# Designing a minibinder for a PPOX class F420-dependent oxidoreductase from Dictyobacter

Target sequence: MSIEKEQASTPVSFDYLNGEQFILLKTFRKSGQAVPTPVWFAQDQGKLYITTMKGAAKVKRIHNNGSVLLAPCNRGGAVHGPEISGLGRELPLSEQPHAKEVLARKYGLLYKIIMTIGKLRKTQQTILEIQPGQ

Starting minibinder: SEAERRVRAVERLERDRPDGLVMLRGLYDGDDISEEARRQLREAERSLREILAPLLAAARAAAAQ

The predicted pose of the binder on its target:
């Protein structure tokens, strides 16, 4: 018989994040404990891109468990929209220039200044990509 | 004009400055960073503030021409 698996409630989509400045990104420790972080993000072709430091704990958590939760939030991390699931990974270097361009398009000169400050201070940065869960 | 585009870009920077601090803190992930990374975060936050204020003032002065 057909394998029409009935999904739970709402289909996962990032369209509702259009116009949002921040998401509260939850990554998970091995114990299952969620660790929330307000972050900038930019959407491109149904995916999200996030700049972070290469050695950041959230990157290590995603390497161990790519399942994440996210929701739109204000500057202080207070959520104001539905929390949805995603699948995160660290982008290989060859894919990072496009993601940086997408982020710069959304956040403008401020993003470029911040990235330049980090480059001059020799901080290694990387990009996380999040696809919709399921 | 280019001068007007520059003013609009800098005015957006000033409006978005508090949001930029969120990005900086998220970039460095303060819970699991070394002492050196904490120092670099503080210096990056200072650099951002020290860059944006005079940039906005200069852009506004140019726009008043």
């Amino acid at each position: 018989m057909s394998i029409e698996k009935e999904q739970a409630s709402t289909p996962v989509s990032f369209d509702y994040l259009n116009g949002e400045q921040f998401i509260l990104l939850k990554t998970f420790r091995k114990s299952g404990q969620a660790v929330p972080t307000p972050v900038w993000f930019a959407q491109d072709q149904g995916k999200l891109y996030i700049t972070t430091m290469k050695g950041a704990a959230k990157v290590k958590r995603i390497h161990n468990n790519g399942s994440v939760l996210l929701a739109p939030c204000n500057r202080g991390g207070a959520v104001h929209g539905p929390e949805i699931s995603g699948l995160g990974r660290e982008l290989p270097l060859s894919e990072q220039p496009h993601a940086k361009e997408v982020l710069a398009r959304k956040y403008g000169l401020l993003y470029k200044i911040i990235m330049t400050i980090g480059k001059l201070r020799k901080t290694q940065q990387t990009i996380l990509e999040i696809q919709p869960g399921q | 004009s280019e001068a007007e585009r520059r003013v609009r870009a800098v005015e957006r920077l000033e409006r978005d400055r508090p949001d930029g601090l969120v990005m900086l803190r998220g970039l460095y992930d303060g819970d699991d960073i070394s002492e050196e990374a904490r120092r670099q975060l503080r210096e990056a936050e200072r650099s951002l503030r020290e860059i944006l204020a005079p940039l906005l003032a200069a852009a506004r002065a140019a726009a008043a021409q």

All structures here are models, and every effect on binding is a computed estimate that no experiment has tested.

## The binder's loop and the residues flanking it

What does L27V+Y28L do to the starting design, our initial parent? In the binder's loop, L27 lies against target T51, T52 and M53 and shares a backbone hydrogen bond with M53, which Y28 also touches. Predicted binding is weaker, and the candidate has no reliable placement. Valine is shorter and branches near the backbone, so it may fit this strand poorly, though losing the tyrosine ring could matter too.

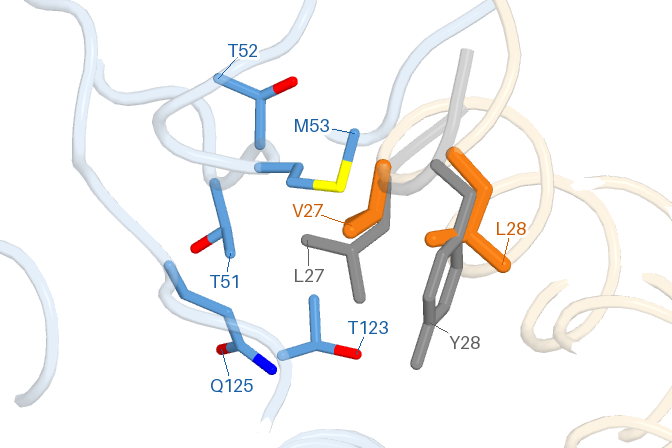
L27V+Y28L beside target T51, T52 and M53, with old side chains gray, new ones orange and target residues blue. In every panel, a dashed line is a polar contact in that particular model; the description keeps to bonds found in a majority of the models.

How does G20R+Q40F+L48F fare? G20, in the binder's first helix, grazes target W40, L110 and I114. In its second helix, Q40 has no lasting partner and L48 meets target L110 and I114. The edits are expected to reduce affinity, and the docking becomes uncertain. A charge and a rigid ring may be hard to accommodate on this greasy patch.

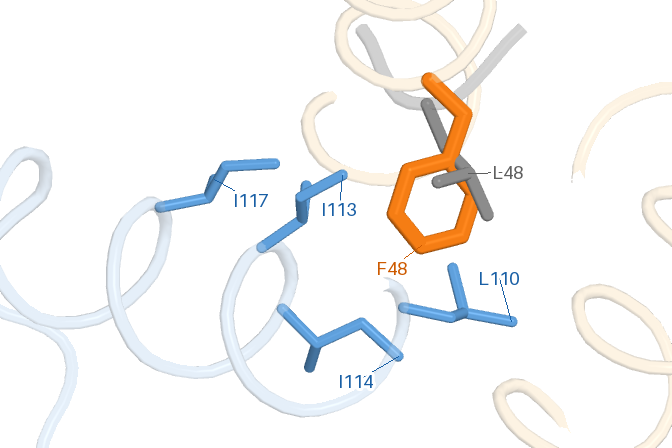
L48F with target L110, I113, I114 and I117.

Does L27K+D32T+L52Q suit the target? L27 rests on the strand at target T51 to M53, D32 touches target A57 and pairs with R61, and L52 only brushes target L110 and I113. The model finds this candidate less likely to bind and cannot place it with confidence. Trading a salt bridge and nonpolar packing for an extra positive charge is a plausible cause.

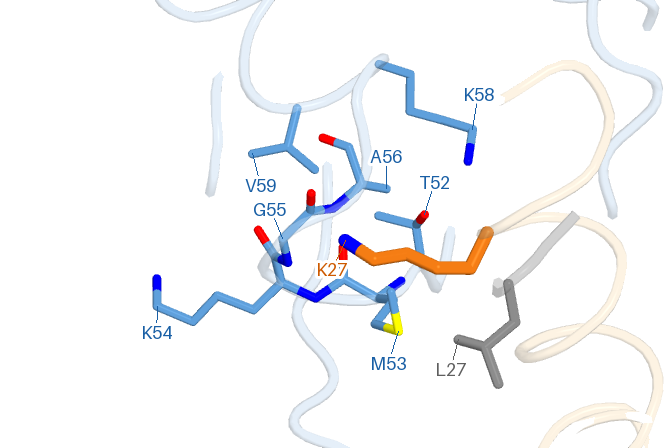
L27K, overlaid on the parent's pose, near target T52, M53 and K58.

What follows from G20L+D29L+L48Y? G20 and L48 face target L110 and I114. The loop's D29 forms a salt bridge with target K58 and hydrogen-bonds to the backbone of A57 and K58. The result is a predicted loss, with no dependable binding mode. Leucine cannot make aspartate's polar bonds, although either of the other edits could also be responsible.

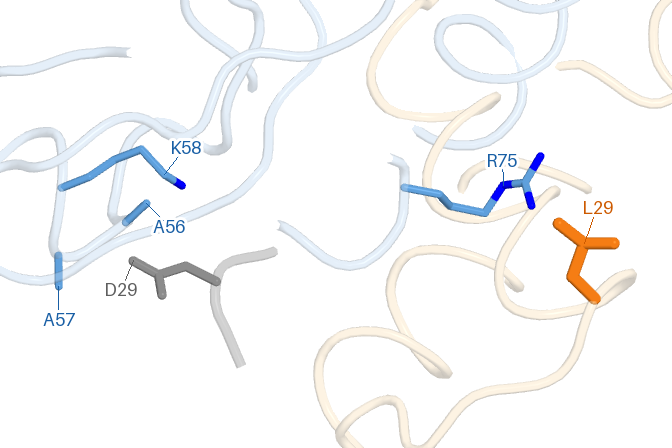
D29L, overlaid on the parent's pose, near target A56, A57 and K58.

## The helices and the target's nonpolar face

Where does L13E+E43M+S47R lead? L13 sits on target L109 and L110. E43 forms a salt bridge with target R121, while S47 hydrogen-bonds to that arginine and touches target I117. Predicted affinity falls, and no clear pose emerges. The edits probably put an acid against leucines while confronting the target's arginine with a like charge.

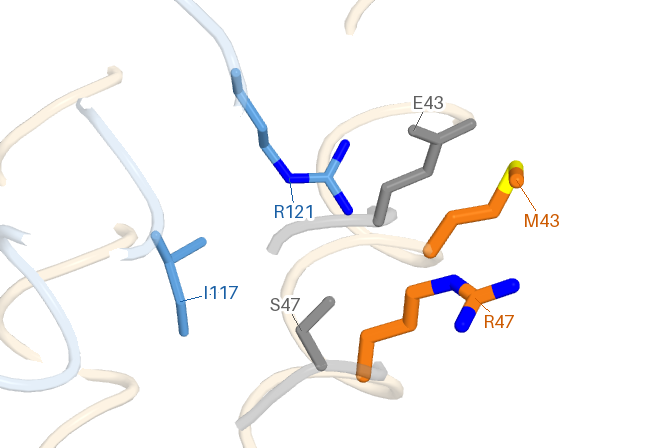
S47R+E43M beside target I117 and R121.

What happens with G20M+M23V? In the first helix, G20 hardly reaches target W40, L110 and I114, whereas M23 presses against target W40, T51, Y111 and I114. The pair is expected to enhance affinity, and this candidate becomes the parent. M20 now contacts target W40, L110, I113 and I114, and V23 keeps W40 and I114. Moving the long, flexible side chain one turn along the helix seems to fill the patch better, even though binder L13 loses its contacts.

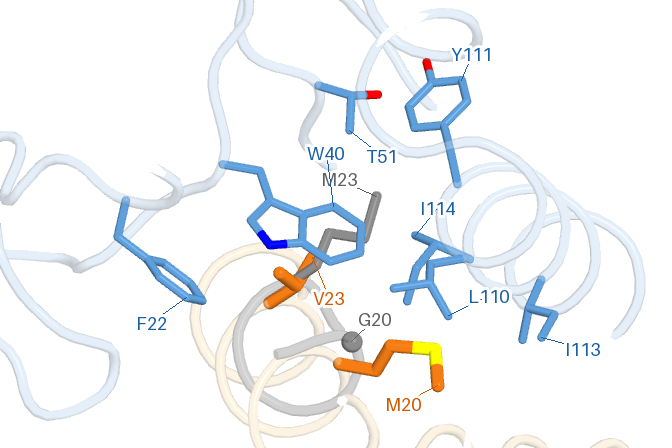
M23V+G20M among target W40, T51, L110, I113 and I114.

How does the parent respond to L27Q+L48M+I51A? L27 touches target T52 and M53, L48 touches target I117, and I51 nestles among target I113, T116, I117 and L120. A large predicted loss follows, leaving the placement in doubt. Alanine probably cannot cover what isoleucine did, and glutamine makes the loop contact more polar.

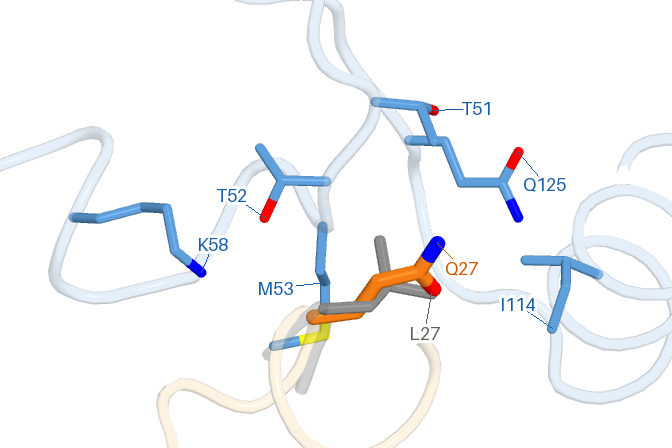
L27Q near target T51, T52 and M53.

What is the effect of D29G+E43S+I51K? D29 pairs with target K58 and E43 with target R121, while I51 lies on the helix bearing target I113 and I117. The candidate is much less likely to bind, by the model, and finds no trustworthy pose. Removing both acids and setting lysine on a nonpolar surface could each contribute.

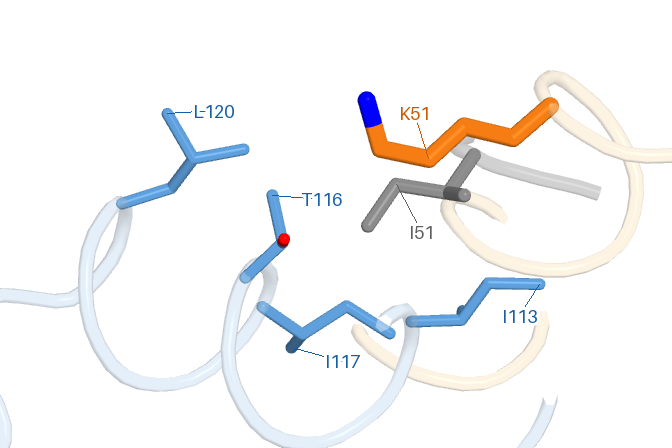
I51K facing target I113, T116, I117 and L120.

How does V23Y+A44E+L48E compare? V23 contacts target W40 and I114, A44 skims target I117 and R121, and L48 rests on that same isoleucine. Predicted binding is far weaker, with no convincing docking. Tyrosine may crowd its site, and the glutamates would be costly to bury beside an isoleucine.

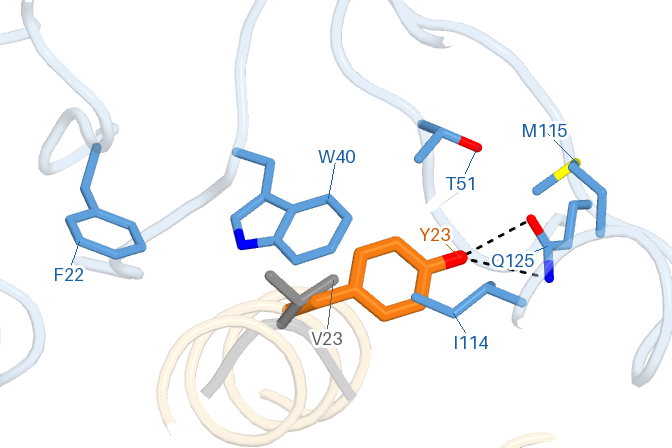
V23Y near target F22, W40, T51 and I114.

What comes of A37R+R46E+S47T in the second helix? A37 has no regular partner, R46 lies near the like-charged target R121, and S47 touches target I117. This is a predicted gain, and the candidate is the new parent. R37 reaches target M53, and T47 contacts target I117, L120 and R121. E46 makes no steady contact, so any benefit there probably comes from relieving repulsion. The edits' separate shares are unknown.

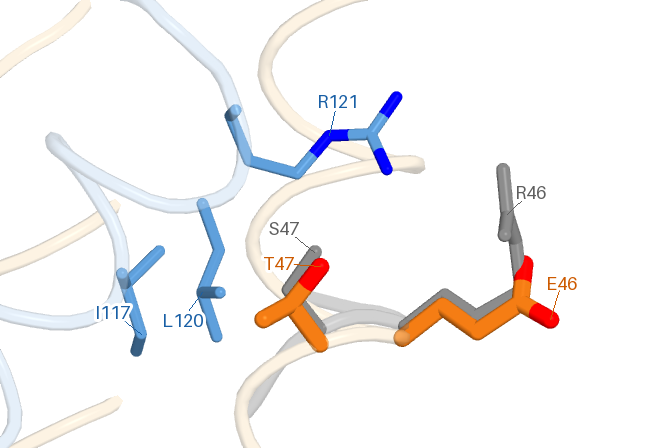
S47T+R46E near target I117, L120 and R121.

What does D16F+V22L+V23F do in the first helix? D16 touches target L110, V22 touches target F22 and R75, and V23 touches target F22, W40 and I114. The model expects reduced affinity. Yet F16 keeps target L110, L22 adds P38 and V39, and F23 trades F22 for T51. The contacts do not explain the loss, though they show that touching more of the target is no guarantee.

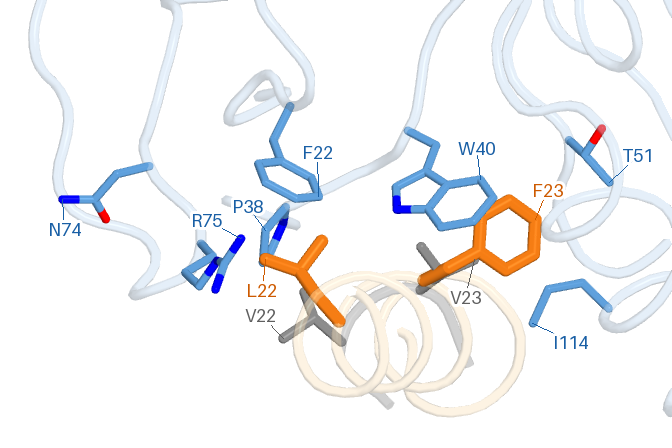
V23F+V22L among target F22, P38, W40, T51 and I114.

## The target's strands and the neighboring helix

How does R17A+R25Y+Y28E turn out? Neither arginine, both in the first helix, holds a steady contact, while the loop's Y28 lies on target M53 and T123. Predicted binding is stronger, so the candidate takes over as parent. The binder shifts: Y25 covers target M53 and hydrogen-bonds to T123, E28 meets target P38, and A17 grazes target L110. M20 gains target Y107 and a backbone hydrogen bond to W40. Relocating the tyrosine may permit a better overall seating.

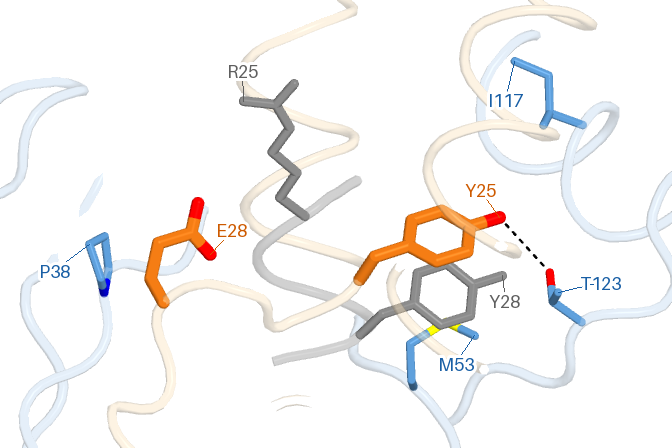
Y28E+R25Y near target P38, M53 and T123, with the old binder overlaid on the new pose.

What about R15V+A44Y+L48F? R15 has no consistent target contact, A44 just reaches target I117, and L48 sits against it. The edits are expected to reduce affinity sharply, and the pose becomes unreliable. Two aromatic rings may be too bulky where the second helix approaches the target.

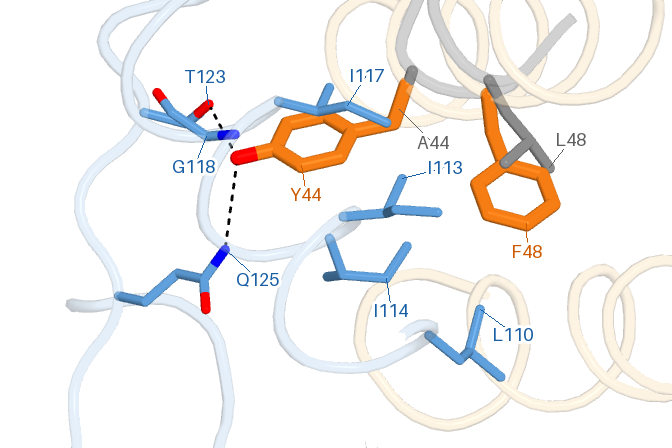
A44Y+L48F beside target I114, I117 and G118.

What results from L24V+G26R? L24, near the end of the first helix, contacts target T51, T52, M53 and Q125, while G26 has no stable partner. The predicted loss is large. V24 touches only target I114, and M20 loses its backbone hydrogen bond to target W40. R26 picks up target P38 and a backbone hydrogen bond to K58, but these apparently cannot offset the lost strand packing.

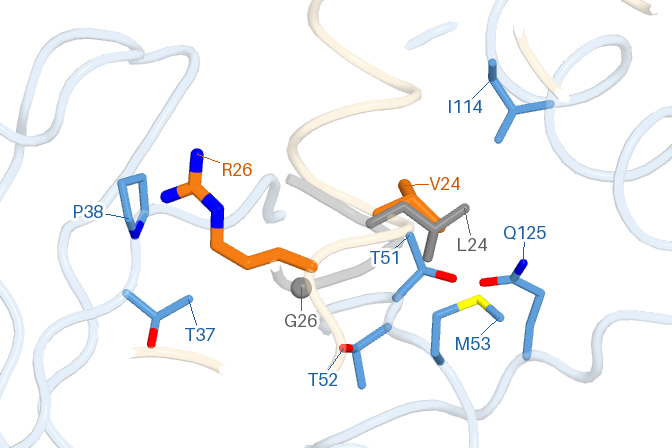
L24V+G26R near target P38, T51, T52, M53 and Q125.

What does the model make of M20G+Y25R+E28Y, which restores starting residues? M20 engages target W40, Y107, L110 and I114, Y25 engages target M53 and T123, and E28 touches target P38. The candidate comes out less likely to bind. The binder moves again, with G20 barely reaching the target, R25 disengaged and Y28 back on target M53. This supports the value of the parent's residues as a set, without separating them.

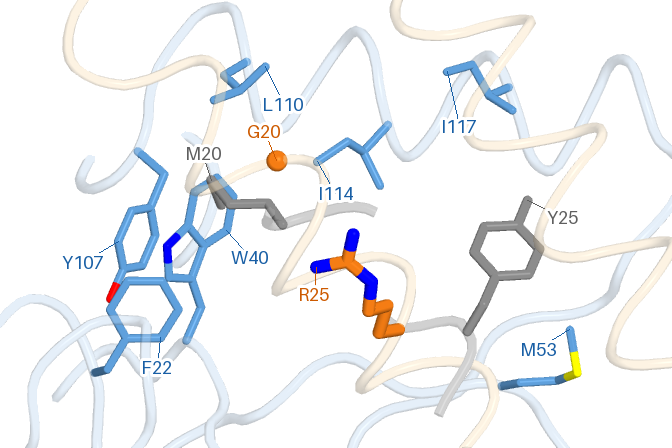
M20G+Y25R near target W40, M53, Y107, L110 and I114.

## The edges of the interface

What does L21S+D31E+L48I bring? L21 lies on target I114 and L48 on target I117, while the loop's D31 forms salt bridges with target R29 and R61. Predicted affinity drops steeply, and the model cannot settle on a pose. Serine gives up nonpolar surface, and the other edits, though conservative, alter reach or branching in ways that might matter.

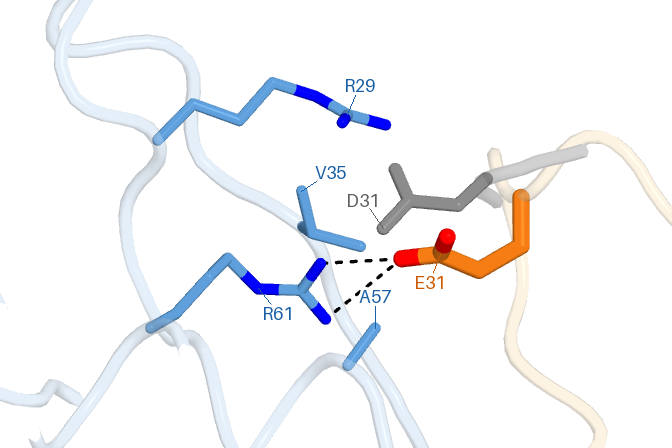
D31E near target R29, V35 and R61.

Does L13I+R37K matter? L13 contacts target L109, L110 and I113, and R37 contacts target M53. Predicted binding is essentially unchanged, and the parent stays. I13 keeps the same partners, K37 lets go of the methionine, and I51 picks up target I113. Position 13 seems to accept either branched hydrophobe, and the contact from R37 looks dispensable.

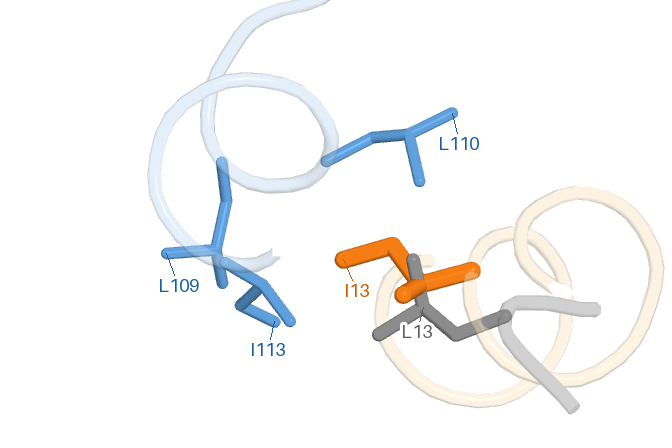
L13I against target L109, L110 and I113.

How does P18A+G30P+Q40M perform? P18 has no lasting contact, G30 brushes target R29, and Q40 touches target T123. The edits are expected to enhance affinity, making this candidate the parent. P30 rests on target V35, M40 on target M53, and D32 gains a hydrogen bond to the backbone of target A57. A18 makes no steady contact. Besides the new packing, removing proline from a helix and adding it to a loop may stabilize the bound shape.

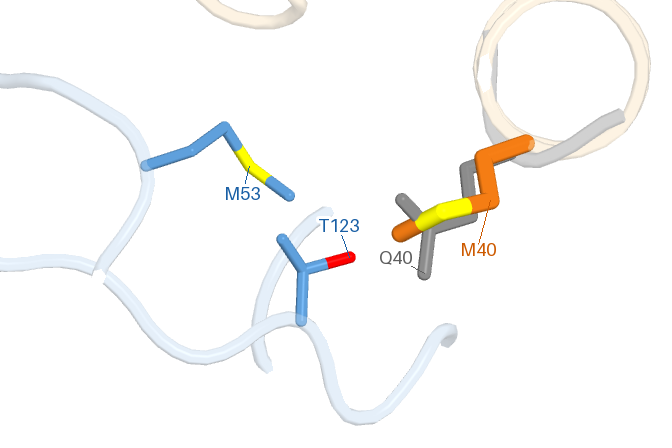
Q40M beside target M53 and T123.

What does A9S+D16E+D32N change? A9 has no steady partner, D16 touches target L110, and D32 contacts target A56 and A57, hydrogen-bonding to the latter's backbone. Predicted affinity is about level, so the parent is retained. S9 stays unengaged, E16 keeps its contact, and N32 preserves the hydrogen bond while losing the packing. In this pose, that bond may matter more than the charge at 32.

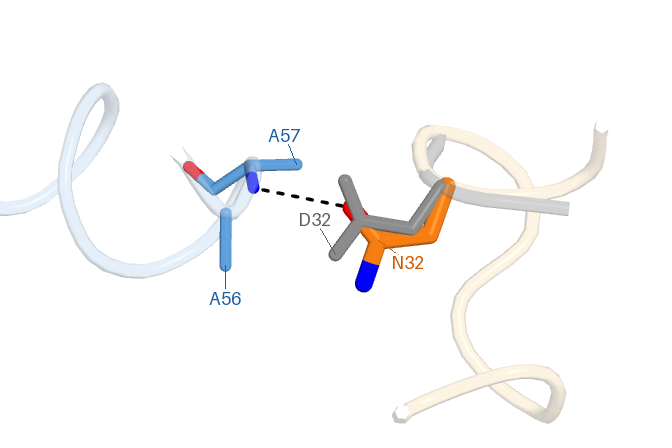
D32N beside target A56 and A57.

## What this target wants from a binder

The best design is the P18A+G30P+Q40M candidate, which also inherits G20M+M23V, A37R+R46E+S47T and R17A+R25Y+Y28E. Its predicted binding is far stronger than the starting design's, and its interface is modeled with confidence.

Its sequence: SEAERRVRAVERLERDAADMLVVLYGLEDPDDISEERRRMLREAEETLREILAPLLAAARAAAAQ

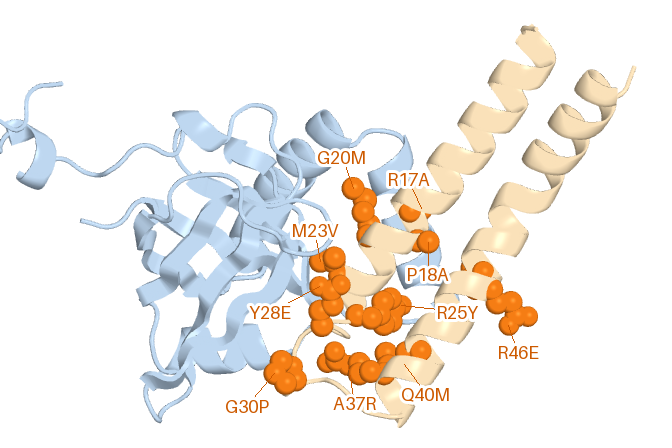
The whole final complex, with the target pale blue, the binder pale orange and side chains that differ from the start as orange spheres.

Because edits always came in groups, preferences at single positions are inferences. The predictions favor aliphatic side chains over target W40 and the helical face from L109 to L120: methionine at binder position 20, a compact valine at 23, leucine or isoleucine at 13, and L21, T47, L48 and I51 alongside. By the target's strands, they favor binder L24 reaching T51, T52 and Q125, Y25 and M40 covering M53, and P30 on V35.

Around this core, the model prefers acids facing the target's arginines: binder D19 at R75, D29 at R61, D31 at R29 and R61, and E43 at R121. Position 32 accepts aspartate or asparagine as a hydrogen-bond partner for the target's backbone.

The predictions argue against charges on the nonpolar face, added positive charge near target R121, aromatic rings at binder positions 23, 44 and 48, and shortening L21, L24 or I51. Every candidate that replaces L27 or L48 has weaker predicted binding, so both are best left in place.